# Redesigning a minibinder for an Oscillibacter cyclophilin-like protein

The target is a cyclophilin-like domain-containing protein from Oscillibacter.

Target sequence: MANTTVLVKFPGQALCYMKVPTDRIEEIYESIAGLQSTEVDIFSLYRGFYYIPMDKNRGRKKLPANMTAYLVDSAGEMGVVDITGVFVICKLPKGLLHPMADMTPEDTEQVIKLLQN

Starting binder sequence: IFVEDEARRHFEQYGGVLELLRRPSEREVVFLATYPDPDTGELRRYRIDVRLDPDEVPLAIRIVRL

A model of the two together, with the target as the first chain:
């Protein structure tokens, strides 16, 4: 069973590492949130990095504010996004639809820079 | 174009098959992917909805297990 280190951003907290028991991005909701879902939404953050909002019913629930970042929004447009709830950042160095790879400290520093601007 | 190439390489290296289902717009493409579960060998099928930027780089992907 493959394990992959990802970043998780909780509202009001710094980015932290989490090991998930999969390298398959389509299993991320089940692996982290225990949510059995037939679908996964994945958004580009930067080449090789992607973010995944962890609440499948986002927009129907009142979630705590997390952060504001320049990202691809839920409509697929780049812009300033006010993210609510928990989200995950993962690395797919070979591109989408390839196995995830471990986030390194160097990757984390790059992600922090991306999220601050 | 290159998103199709990436998807095809992914599924073919695992013995899978990729099929273009539809292209609803210049920025949207939908694939059907079928590949064997690496643990059980049972065929799994996914609908993959991709939204692209003007340079055909994927901005968003929805993967739906069928």
């Amino acid at each position: 069973m493959a394990n992959t280190t990802v970043l998780v951003k909780f509202p009001g907290q710094a980015l932290c590492y989490m090991k998930v028991p999969t390298d398959r991005i389509e299993e991320i909701y089940e692996s982290i949130a225990g949510l059995q879902s037939t679908e996964v939404d994945i958004f580009s953050l930067y080449r090789g990095f992607y973010y995944i909002p962890m609440d499948k019913n986002r927009g129907r629930k009142k979630l705590p504010a997390n952060m504001t970042a320049y990202l691809v929004d839920s409509a697929g447009e780049m812009g300033v996004v006010d993210i609510t709830g928990v989200f995950v950042i993962c690395k797919l160095p070979k591109g989408l639809l390839h196995p995830m790879a471990d986030m390194t400290p160097e990757d984390t520093e790059q992600v922090i820079k991306l999220l601050q601007n | 174009i290159f998103v199709e190439d990436e998807a095809r390489r992914h599924f073919e290296q695992y013995g899978g098959v990729l099929e273009l289902l539809r292209r609803p717009s210049e920025r949207e493409v939908v694939f059907l992917a079928t590949y064997p579960d690496p643990d059980t060998g049972e065929l799994r099928r996914y609908r993959i909805d991709v939204r692209l930027d003007p340079d055909e780089v994927p901005l968003a992907i929805r993967i739906v297990r069928l």

All structures and shifts in binding described here are computed predictions, not measurements.

## 1. p.Val57Glu/p.Ile63Val

Our calculations indicate that p.Val57Glu/p.Ile63Val is roughly neutral toward complex formation. In the starting binder, loop residue Val57 has no lasting contact with the target, while Ile63 on strand 4 rests against target Glu26 and Ile42 and forms a backbone hydrogen bond with target Val40. The variant cannot be placed reliably on the target, so the tie says little about how valine fits. The starting binder remains the template, the best design so far, on which the next changes are made.

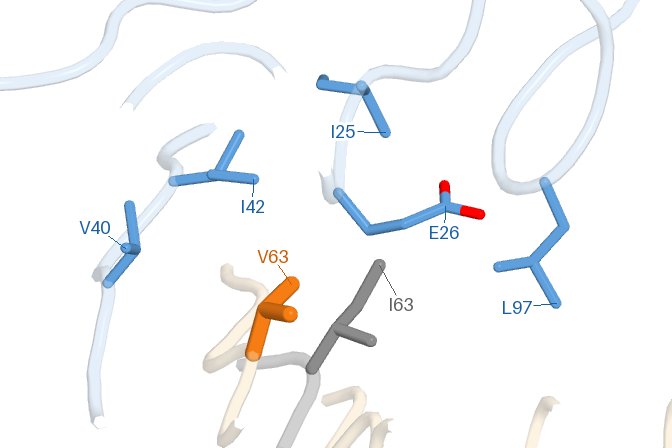
Binder change p.Ile63Val near target Glu26, Val40 and Ile42, with the old side chain gray, the new one orange and target residues blue. These views use one predicted model apiece and draw its polar contacts as dashes; the text goes by what most predictions agree on, which may be fewer bonds.

## 2. p.Arg65Ile

We assess p.Arg65Ile; the binder is predicted to outperform the template by a wide margin. On binder strand 4, Arg65 holds target Thr38 only through the backbone. Isoleucine keeps that hydrogen bond and also nestles against target Glu26 and Thr38, probably because a compact hydrophobic group suits their carbon atoms better than a flexible, charged one.

The binder also shifts. Its Asp37 and Asp39 gain salt bridges to target Arg24, and its Ala7 meets target Leu96, while its Tyr35, Tyr46 and Ile63 stop leaning on target Arg24, Glu26 and Ile42, respectively. Some of the gain may come from this rearrangement. The design becomes the template.

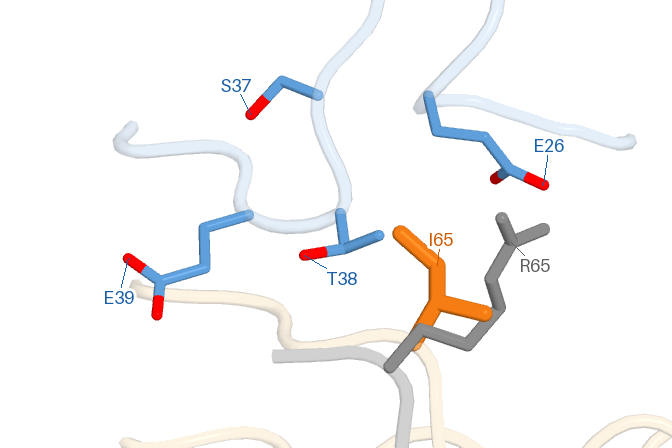
Binder change p.Arg65Ile beside target Glu26, Ser37, Thr38 and Glu39.

## 3. p.Tyr14Phe/p.Ile63Val

Within the binding region, p.Tyr14Phe/p.Ile63Val is predicted to disfavor binding. On binder helix 1, Phe14 keeps tyrosine's contact with target Pro99 and adds target His98. Binder Val63 retains target Val40 and Leu97 but no longer reaches target Ile25, and binder Pro58 leaves target Tyr50 and Gly95. A less well filled hydrophobic patch could explain the decline, but the missing hydroxyl may also matter, and Val63 carried no evident cost in the uncertain design 1. The template stays.

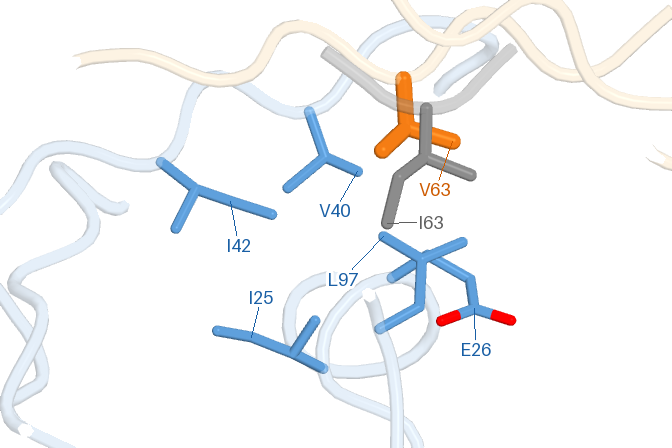
Binder change p.Ile63Val among target Ile25, Val40, Ile42 and Leu97.

## 4. p.Asp53Glu/p.Arg62Asp/p.Ile63Val

With p.Asp53Glu/p.Arg62Asp/p.Ile63Val in place, modelled engagement of the target is far worse than with the template. Binder Asp53 lies in a loop without a steady partner, whereas Arg62 on strand 4 forms a salt bridge with target Asp41. Aspartate at 62 would put like charges together, just as neighboring Ile63 is shortened. Repulsion is plausible, but no dependable complex emerges and the changes cannot be separated. None is kept.

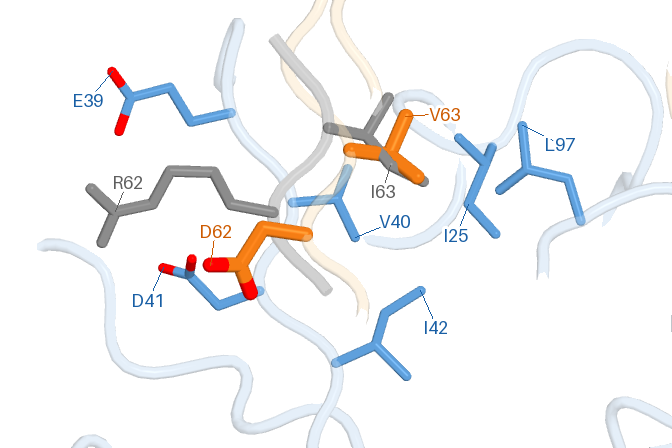
Binder changes p.Arg62Asp/p.Ile63Val, laid onto the template's pose, near target Ile25, Glu39, Asp41 and Leu97.

## 5. p.Phe11Lys

The p.Phe11Lys variant is predicted to bind about as well as the template. Phe11 on binder helix 1 lies against target Leu97 and His98, and lysine finds no regular partner. The binder also loses contacts from Ala7, Tyr14 and Pro58. In exchange, its Tyr46 and Ile48 reach target Leu97 and Leu96, and its Tyr35 hydrogen-bonds to the backbone of target Asp23. These gains may offset the missing ring. The template is unchanged.

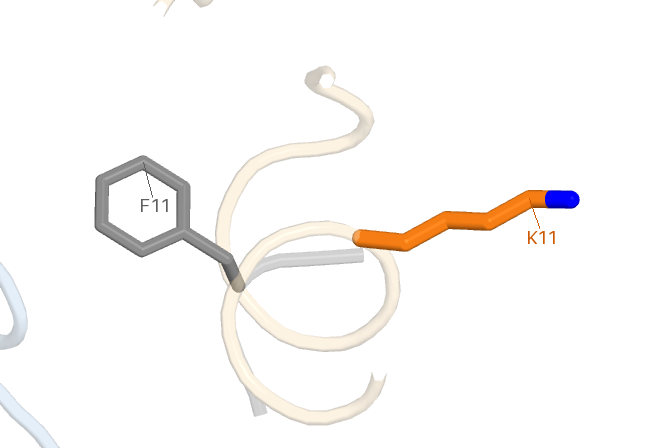
Binder change p.Phe11Lys, with the old binder laid onto the new pose and no target residue near enough to draw.

## 6. p.Ile1Ser/p.Phe11Lys/p.Gln13Glu

Once p.Ile1Ser/p.Phe11Lys/p.Gln13Glu is in the sequence, affinity is expected to be higher. Binder position 1 has no persistent contact before or after, and Lys11 again gives up target Leu97 and His98. On binder helix 1, Glu13 now touches target Lys94, where glutamine had no partner, and Arg9 settles against target Lys94 and Gly95. Binder Tyr35 gains its bond to the target Asp23 backbone.

Opposite charges may draw the helix toward target Lys94, although no salt bridge appears. Lys11 alone was neutral, which suggests a role for the other changes without singling out either. All three enter the template.

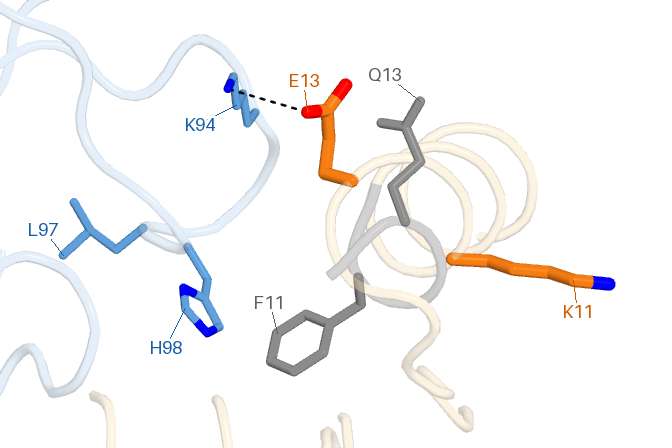
Binder changes p.Phe11Lys/p.Gln13Glu with target Lys94, Leu97 and His98.

## 7. p.Arg44His/p.Arg62Val/p.Ile65His

Our calculations indicate that p.Arg44His/p.Arg62Val/p.Ile65His strongly disfavors complex formation. Arg44 on binder strand 3 lies along target Arg24 and forms a salt bridge with target Glu26; histidine does neither. Binder Val62 trades the bridge to target Asp41 for simple contact with target Glu39, and binder His65 keeps target Thr38 but loses Glu26. Removing two salt bridges to this acidic surface is a likely cost, though no single change is isolated. The template stands.

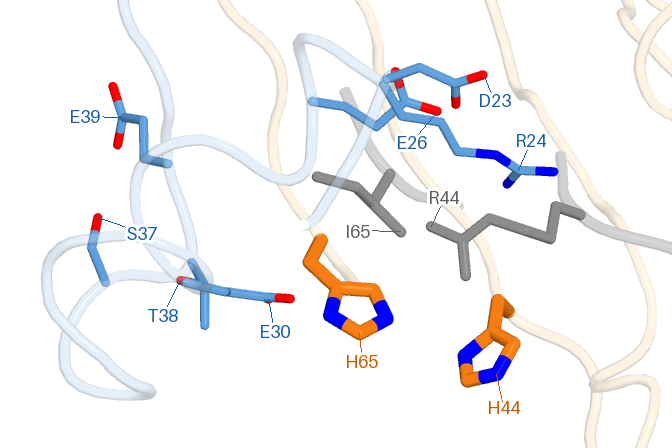
Binder changes p.Arg44His/p.Ile65His near target Arg24, Glu26 and Thr38.

## 8. p.Arg44Asp

We assess p.Arg44Asp; the binder falls far short of the template in the predictions. Binder Arg44 sits close to the like-charged target Arg24, and aspartate turns that pairing into a salt bridge, while binder Tyr46 gains a hydrogen bond to the same arginine. However, the bridge to target Glu26 disappears, along with the binder's Tyr35 bond to target Asp23 and its Arg9 contacts with target Lys94 and Gly95. Reaching target Glu26 seems to be worth more than relieving the apparent repulsion. The template keeps Arg44.

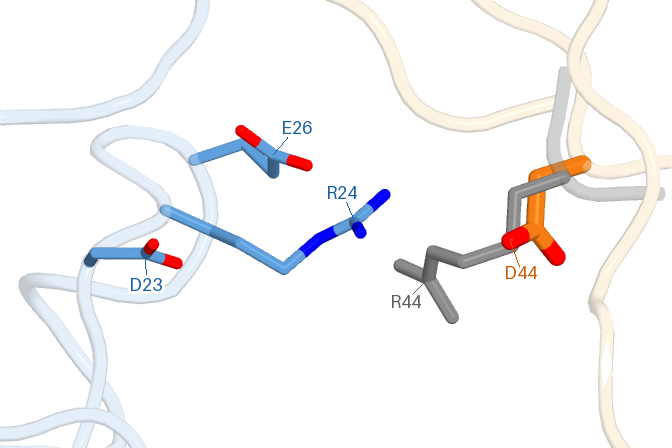
Binder change p.Arg44Asp beside target Asp23, Arg24 and Glu26.

## 9. p.Tyr35Ser

On binder strand 2, p.Tyr35Ser disfavors binding in the model. Tyrosine reaches the backbone of target Asp23 with a hydrogen bond, whereas serine only grazes target Arg24. Binder Phe31 also loses target Leu96, and new contacts, including a salt bridge from binder Arg44 to target Glu27, do not compensate. Both side chains offer a hydroxyl, so the ring probably supplies the necessary reach. The change is dropped.

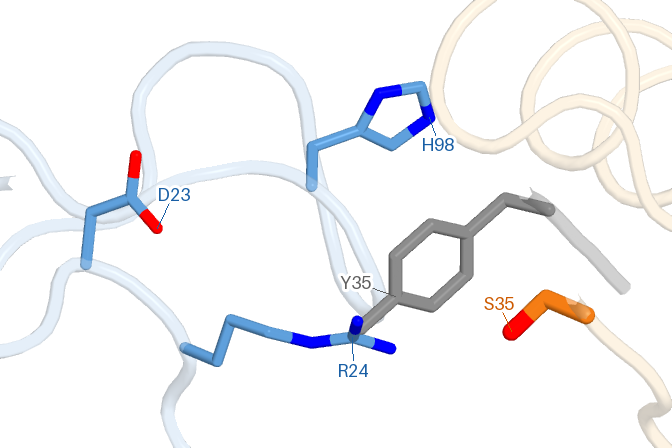
Binder change p.Tyr35Ser with target Asp23, Arg24 and His98.

## 10. p.Arg62Asn

With p.Arg62Asn in place, the target is predicted to be engaged far less well than by the template. Binder Asn62 hydrogen-bonds to target Glu39 and Asp41, but the salt bridge to Asp41 is gone, and binder Arg9 and Tyr35 switch partners. Neutral hydrogen bonds appear to be a poor substitute for a positive charge beside these carboxylates. The template retains Arg62.

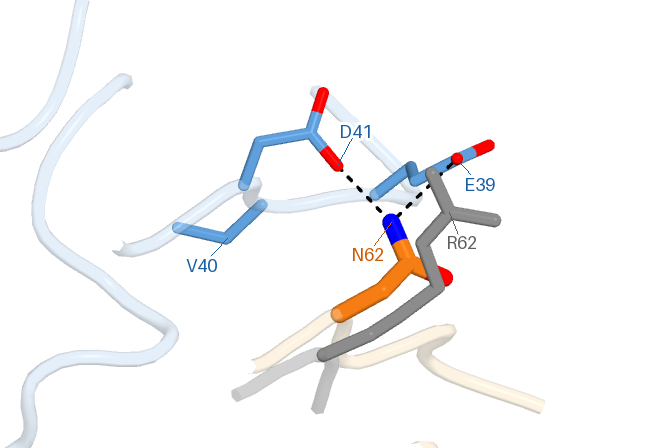
Binder change p.Arg62Asn facing target Glu39, Val40 and Asp41.

## 11. p.Arg9Phe/p.Ile48Met

The p.Arg9Phe/p.Ile48Met variant is computed to bind worse than the template. Binder position 9 moves from target Lys94 and Gly95 to His98 and Pro99, and position 48 on strand 3 moves from target Leu96 to Leu97. Binder Glu6 gains a hydrogen bond to target His98, but binder Tyr35 and Arg51 lose theirs to the target backbone at Asp23 and Ser74. The new hydrophobic contacts may come at the expense of the surrounding fit, and either change could be responsible. Neither is kept.

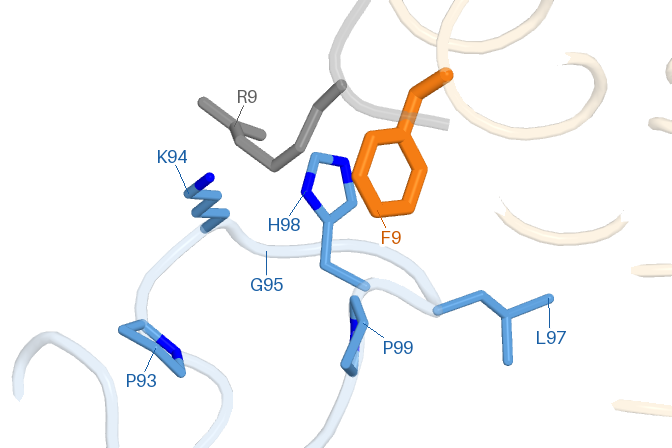
Binder change p.Arg9Phe along the target loop containing Lys94, Gly95, His98 and Pro99.

## 12. p.Ile61Val

Once p.Ile61Val is in the sequence, predicted affinity is much lower. Ile61 on binder strand 4 pairs its backbone with target Ile42 and touches target Leu96. Valine preserves the pairing but, one carbon smaller, misses the leucine. Binder Ile48 also loses target Leu96, and binder Pro58 loses target Tyr50, suggesting that a small gap loosens a whole hydrophobic cluster. Ile61 stays in the template.

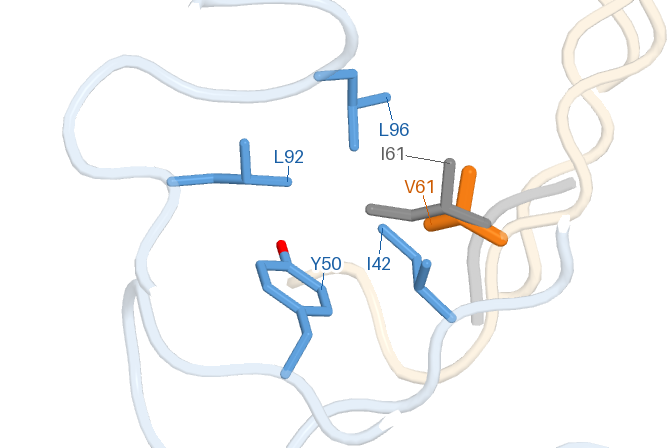
Binder change p.Ile61Val among target Ile42, Tyr50, Leu92 and Leu96.

## 13. p.Glu6Gln/p.Ile65Tyr

Our calculations indicate that p.Glu6Gln/p.Ile65Tyr favors complex formation. Gln6 on binder helix 1 touches target Leu96 as glutamate did, and binder Tyr65 keeps isoleucine's contacts with target Glu26 and Thr38, including the backbone bond. Elsewhere contacts are only lost, such as binder Leu59 with target Val72, so the contacts do not explain the gain. A neutral amide may suit the leucine better, or the ring may cover more surface. Both changes join the template.

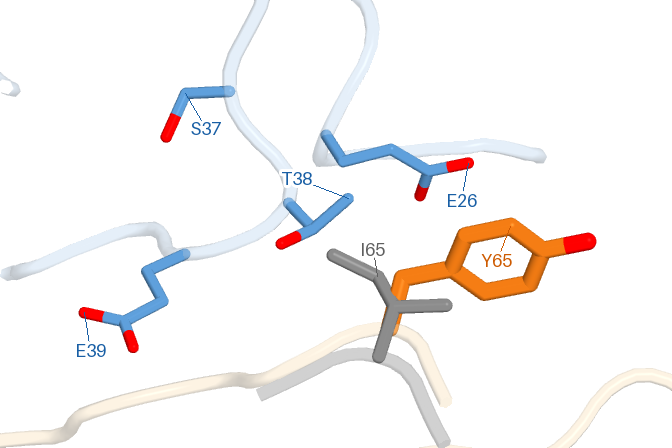
Binder change p.Ile65Tyr beside target Glu26, Ser37, Thr38 and Glu39.

## 14. p.Tyr14Phe/p.Arg44Met

We assess p.Tyr14Phe/p.Arg44Met; the binder is predicted to underperform the template severely. In the template, Tyr14 rests on target His98 and Pro99 and hydrogen-bonds to the His98 backbone. Phenylalanine lacks the hydroxyl for that bond, and methionine cannot reproduce the salt bridge from binder Arg44 to target Glu26. Either loss could matter, but the variant's placement is too uncertain to tell. Both changes are set aside.

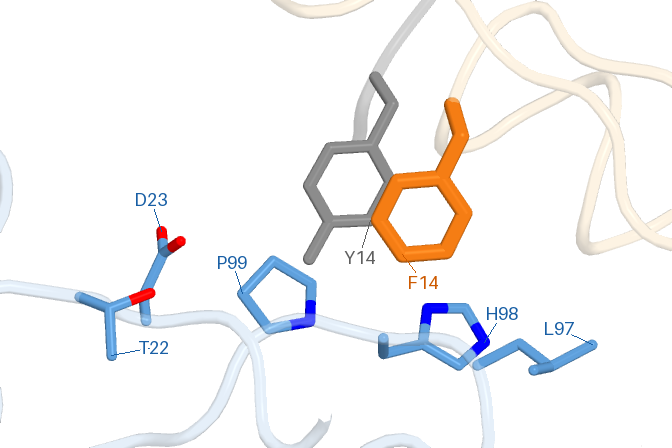
Binder change p.Tyr14Phe near target Asp23, Leu97, His98 and Pro99.

## 15. p.Ile63Gln

Within the binder's pairing strand, p.Ile63Gln is computed to disfavor binding strongly. Binder Ile63 sits against target Ile25 and Leu97 while its backbone pairs with target Val40. Glutamine would bring a polar amide into this hydrophobic patch, probably without partners to replace the water it sheds. This remains an inference, since the variant yields no trustworthy bound structure. The template keeps Ile63.

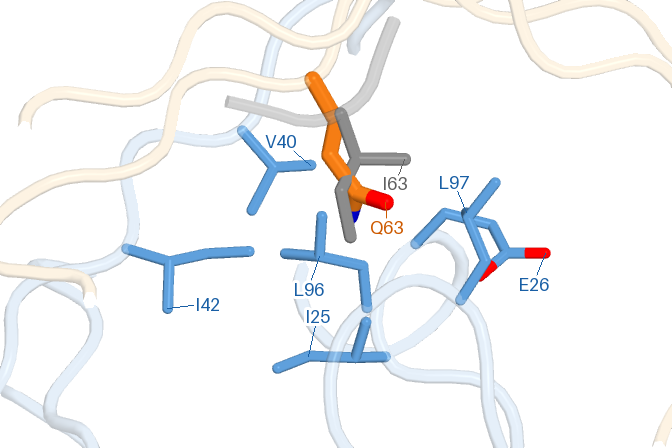
Binder change p.Ile63Gln among target Ile25, Val40, Ile42 and Leu97.

## 16. p.Arg44Asn/p.Ile61His/p.Arg62Lys

With p.Arg44Asn/p.Ile61His/p.Arg62Lys in place, predicted engagement is far poorer than with the template. No clear binding arrangement emerges, leaving only the old contacts to interpret. Binder Asn44 lacks the charge to bridge to target Glu26, and His61 puts a polar ring where the binder pairs with target Ile42. Binder Lys62 keeps a positive charge for target Asp41, but this combination cannot show whether it could replace arginine. The template is unchanged.

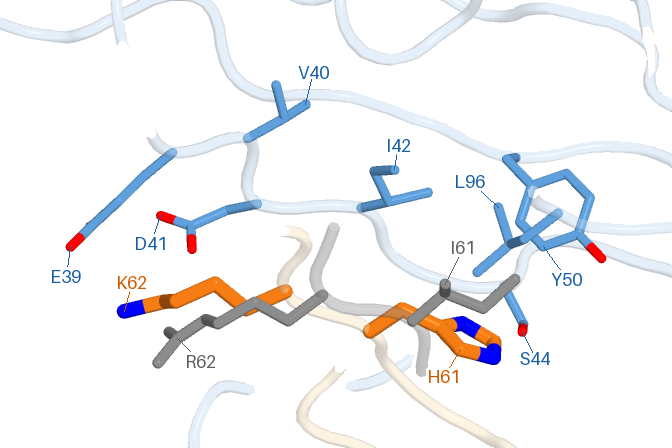
Binder changes p.Ile61His/p.Arg62Lys near target Glu39, Asp41, Ile42 and Leu96.

## 17. p.Gln6Glu/p.Arg44Tyr/p.Ala60Trp

The p.Gln6Glu/p.Arg44Tyr/p.Ala60Trp variant is expected to bind much worse than the template. The restored binder Glu6 still touches target Leu96. Trp60 on binder strand 4 keeps alanine's contact with target Phe43 and adds a hydrogen bond to target Asp41. Binder Tyr44 hydrogen-bonds to target Arg24 but forfeits the bridge to target Glu26. Nearby, binder Tyr35 and Pro38 lose target Asp23, and binder Asp39 loses its bridge to target Arg24. The decline fits the other Arg44 replacements, although the bulky tryptophan and the reversion may contribute. None is carried forward.

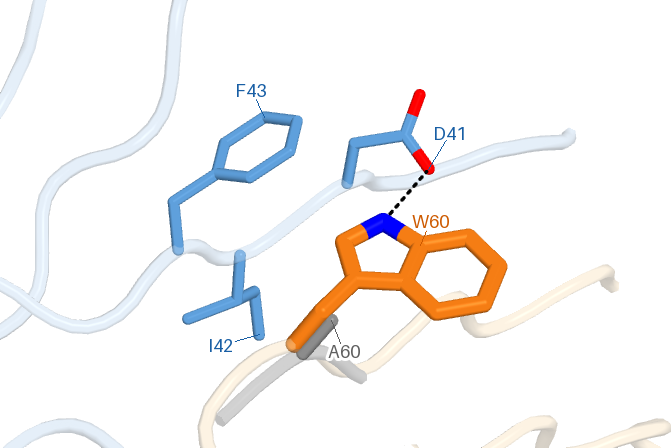
Binder change p.Ala60Trp beside target Asp41, Ile42 and Phe43.

## 18. p.Arg51Leu/p.Ile61Arg

Once p.Arg51Leu/p.Ile61Arg is in the sequence, computed affinity is far lower. Arg51 on binder strand 3 only brushes target Ala75 and Gly76, whereas binder Ile61 pairs with target Ile42 in hydrophobic surroundings. Burying a charge at 61 seems the likelier cost, but the changes come together and the variant has no reliable position on the target. The template stays.

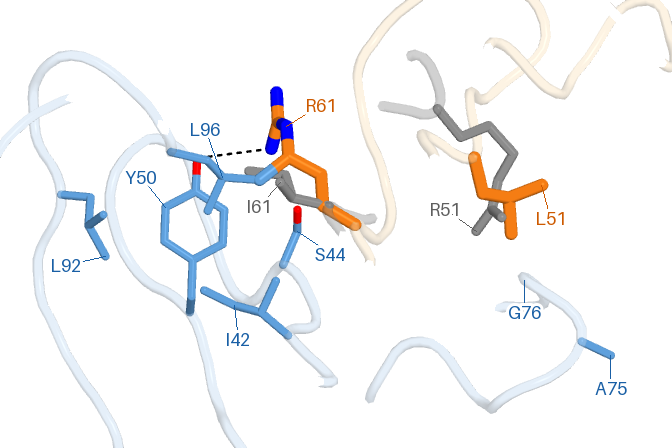
Binder changes p.Arg51Leu/p.Ile61Arg with target Ile42, Tyr50, Ala75, Gly76 and Leu96.

## The final binder and what the target wants

Design 13 is the best overall. It differs from the start by p.Ile1Ser/p.Glu6Gln/p.Phe11Lys/p.Gln13Glu/p.Arg65Tyr and is predicted to bind far better, with a confidently modelled interface.

Final binder sequence: SFVEDQARRHKEEYGGVLELLRRPSEREVVFLATYPDPDTGELRRYRIDVRLDPDEVPLAIRIVYL

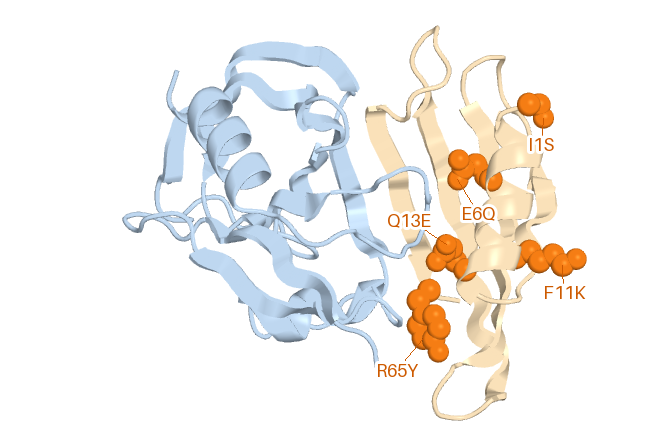
The whole final complex, with the target pale blue, the binder pale orange and side chains that differ from the start as orange spheres.

The predictions favor a binder strand that pairs with the target backbone, joining binder Leu59, Ile61, Ile63 and Tyr65 to target Ser44, Ile42, Val40 and Thr38. Along it they prefer isoleucine at 61 and 63, arginine at 62 opposite target Asp41, and isoleucine or tyrosine at 65 against target Glu26 and Thr38.

Around this strand, the favored binder covers target Leu96 and Leu97 with hydrophobic groups, including Phe2, Phe31, Tyr46, Ile48 and Val50. Its Tyr35 and Tyr14 reach the target backbone at Asp23 and His98. Its Arg44 bridges to target Glu26, while its Asp37 and Asp39 balance target Arg24. The ring at binder position 11 appears dispensable.

The predictions argue against removing the binder's positive charge at 44 or 62, shortening Ile61 or Tyr35, and making position 63 polar. Polar residues at 61 and phenylalanine at 14 also fare poorly, though only tested alongside other changes. Extra hydrogen bonds do not rescue designs that give up the salt bridge to target Glu26 or Asp41.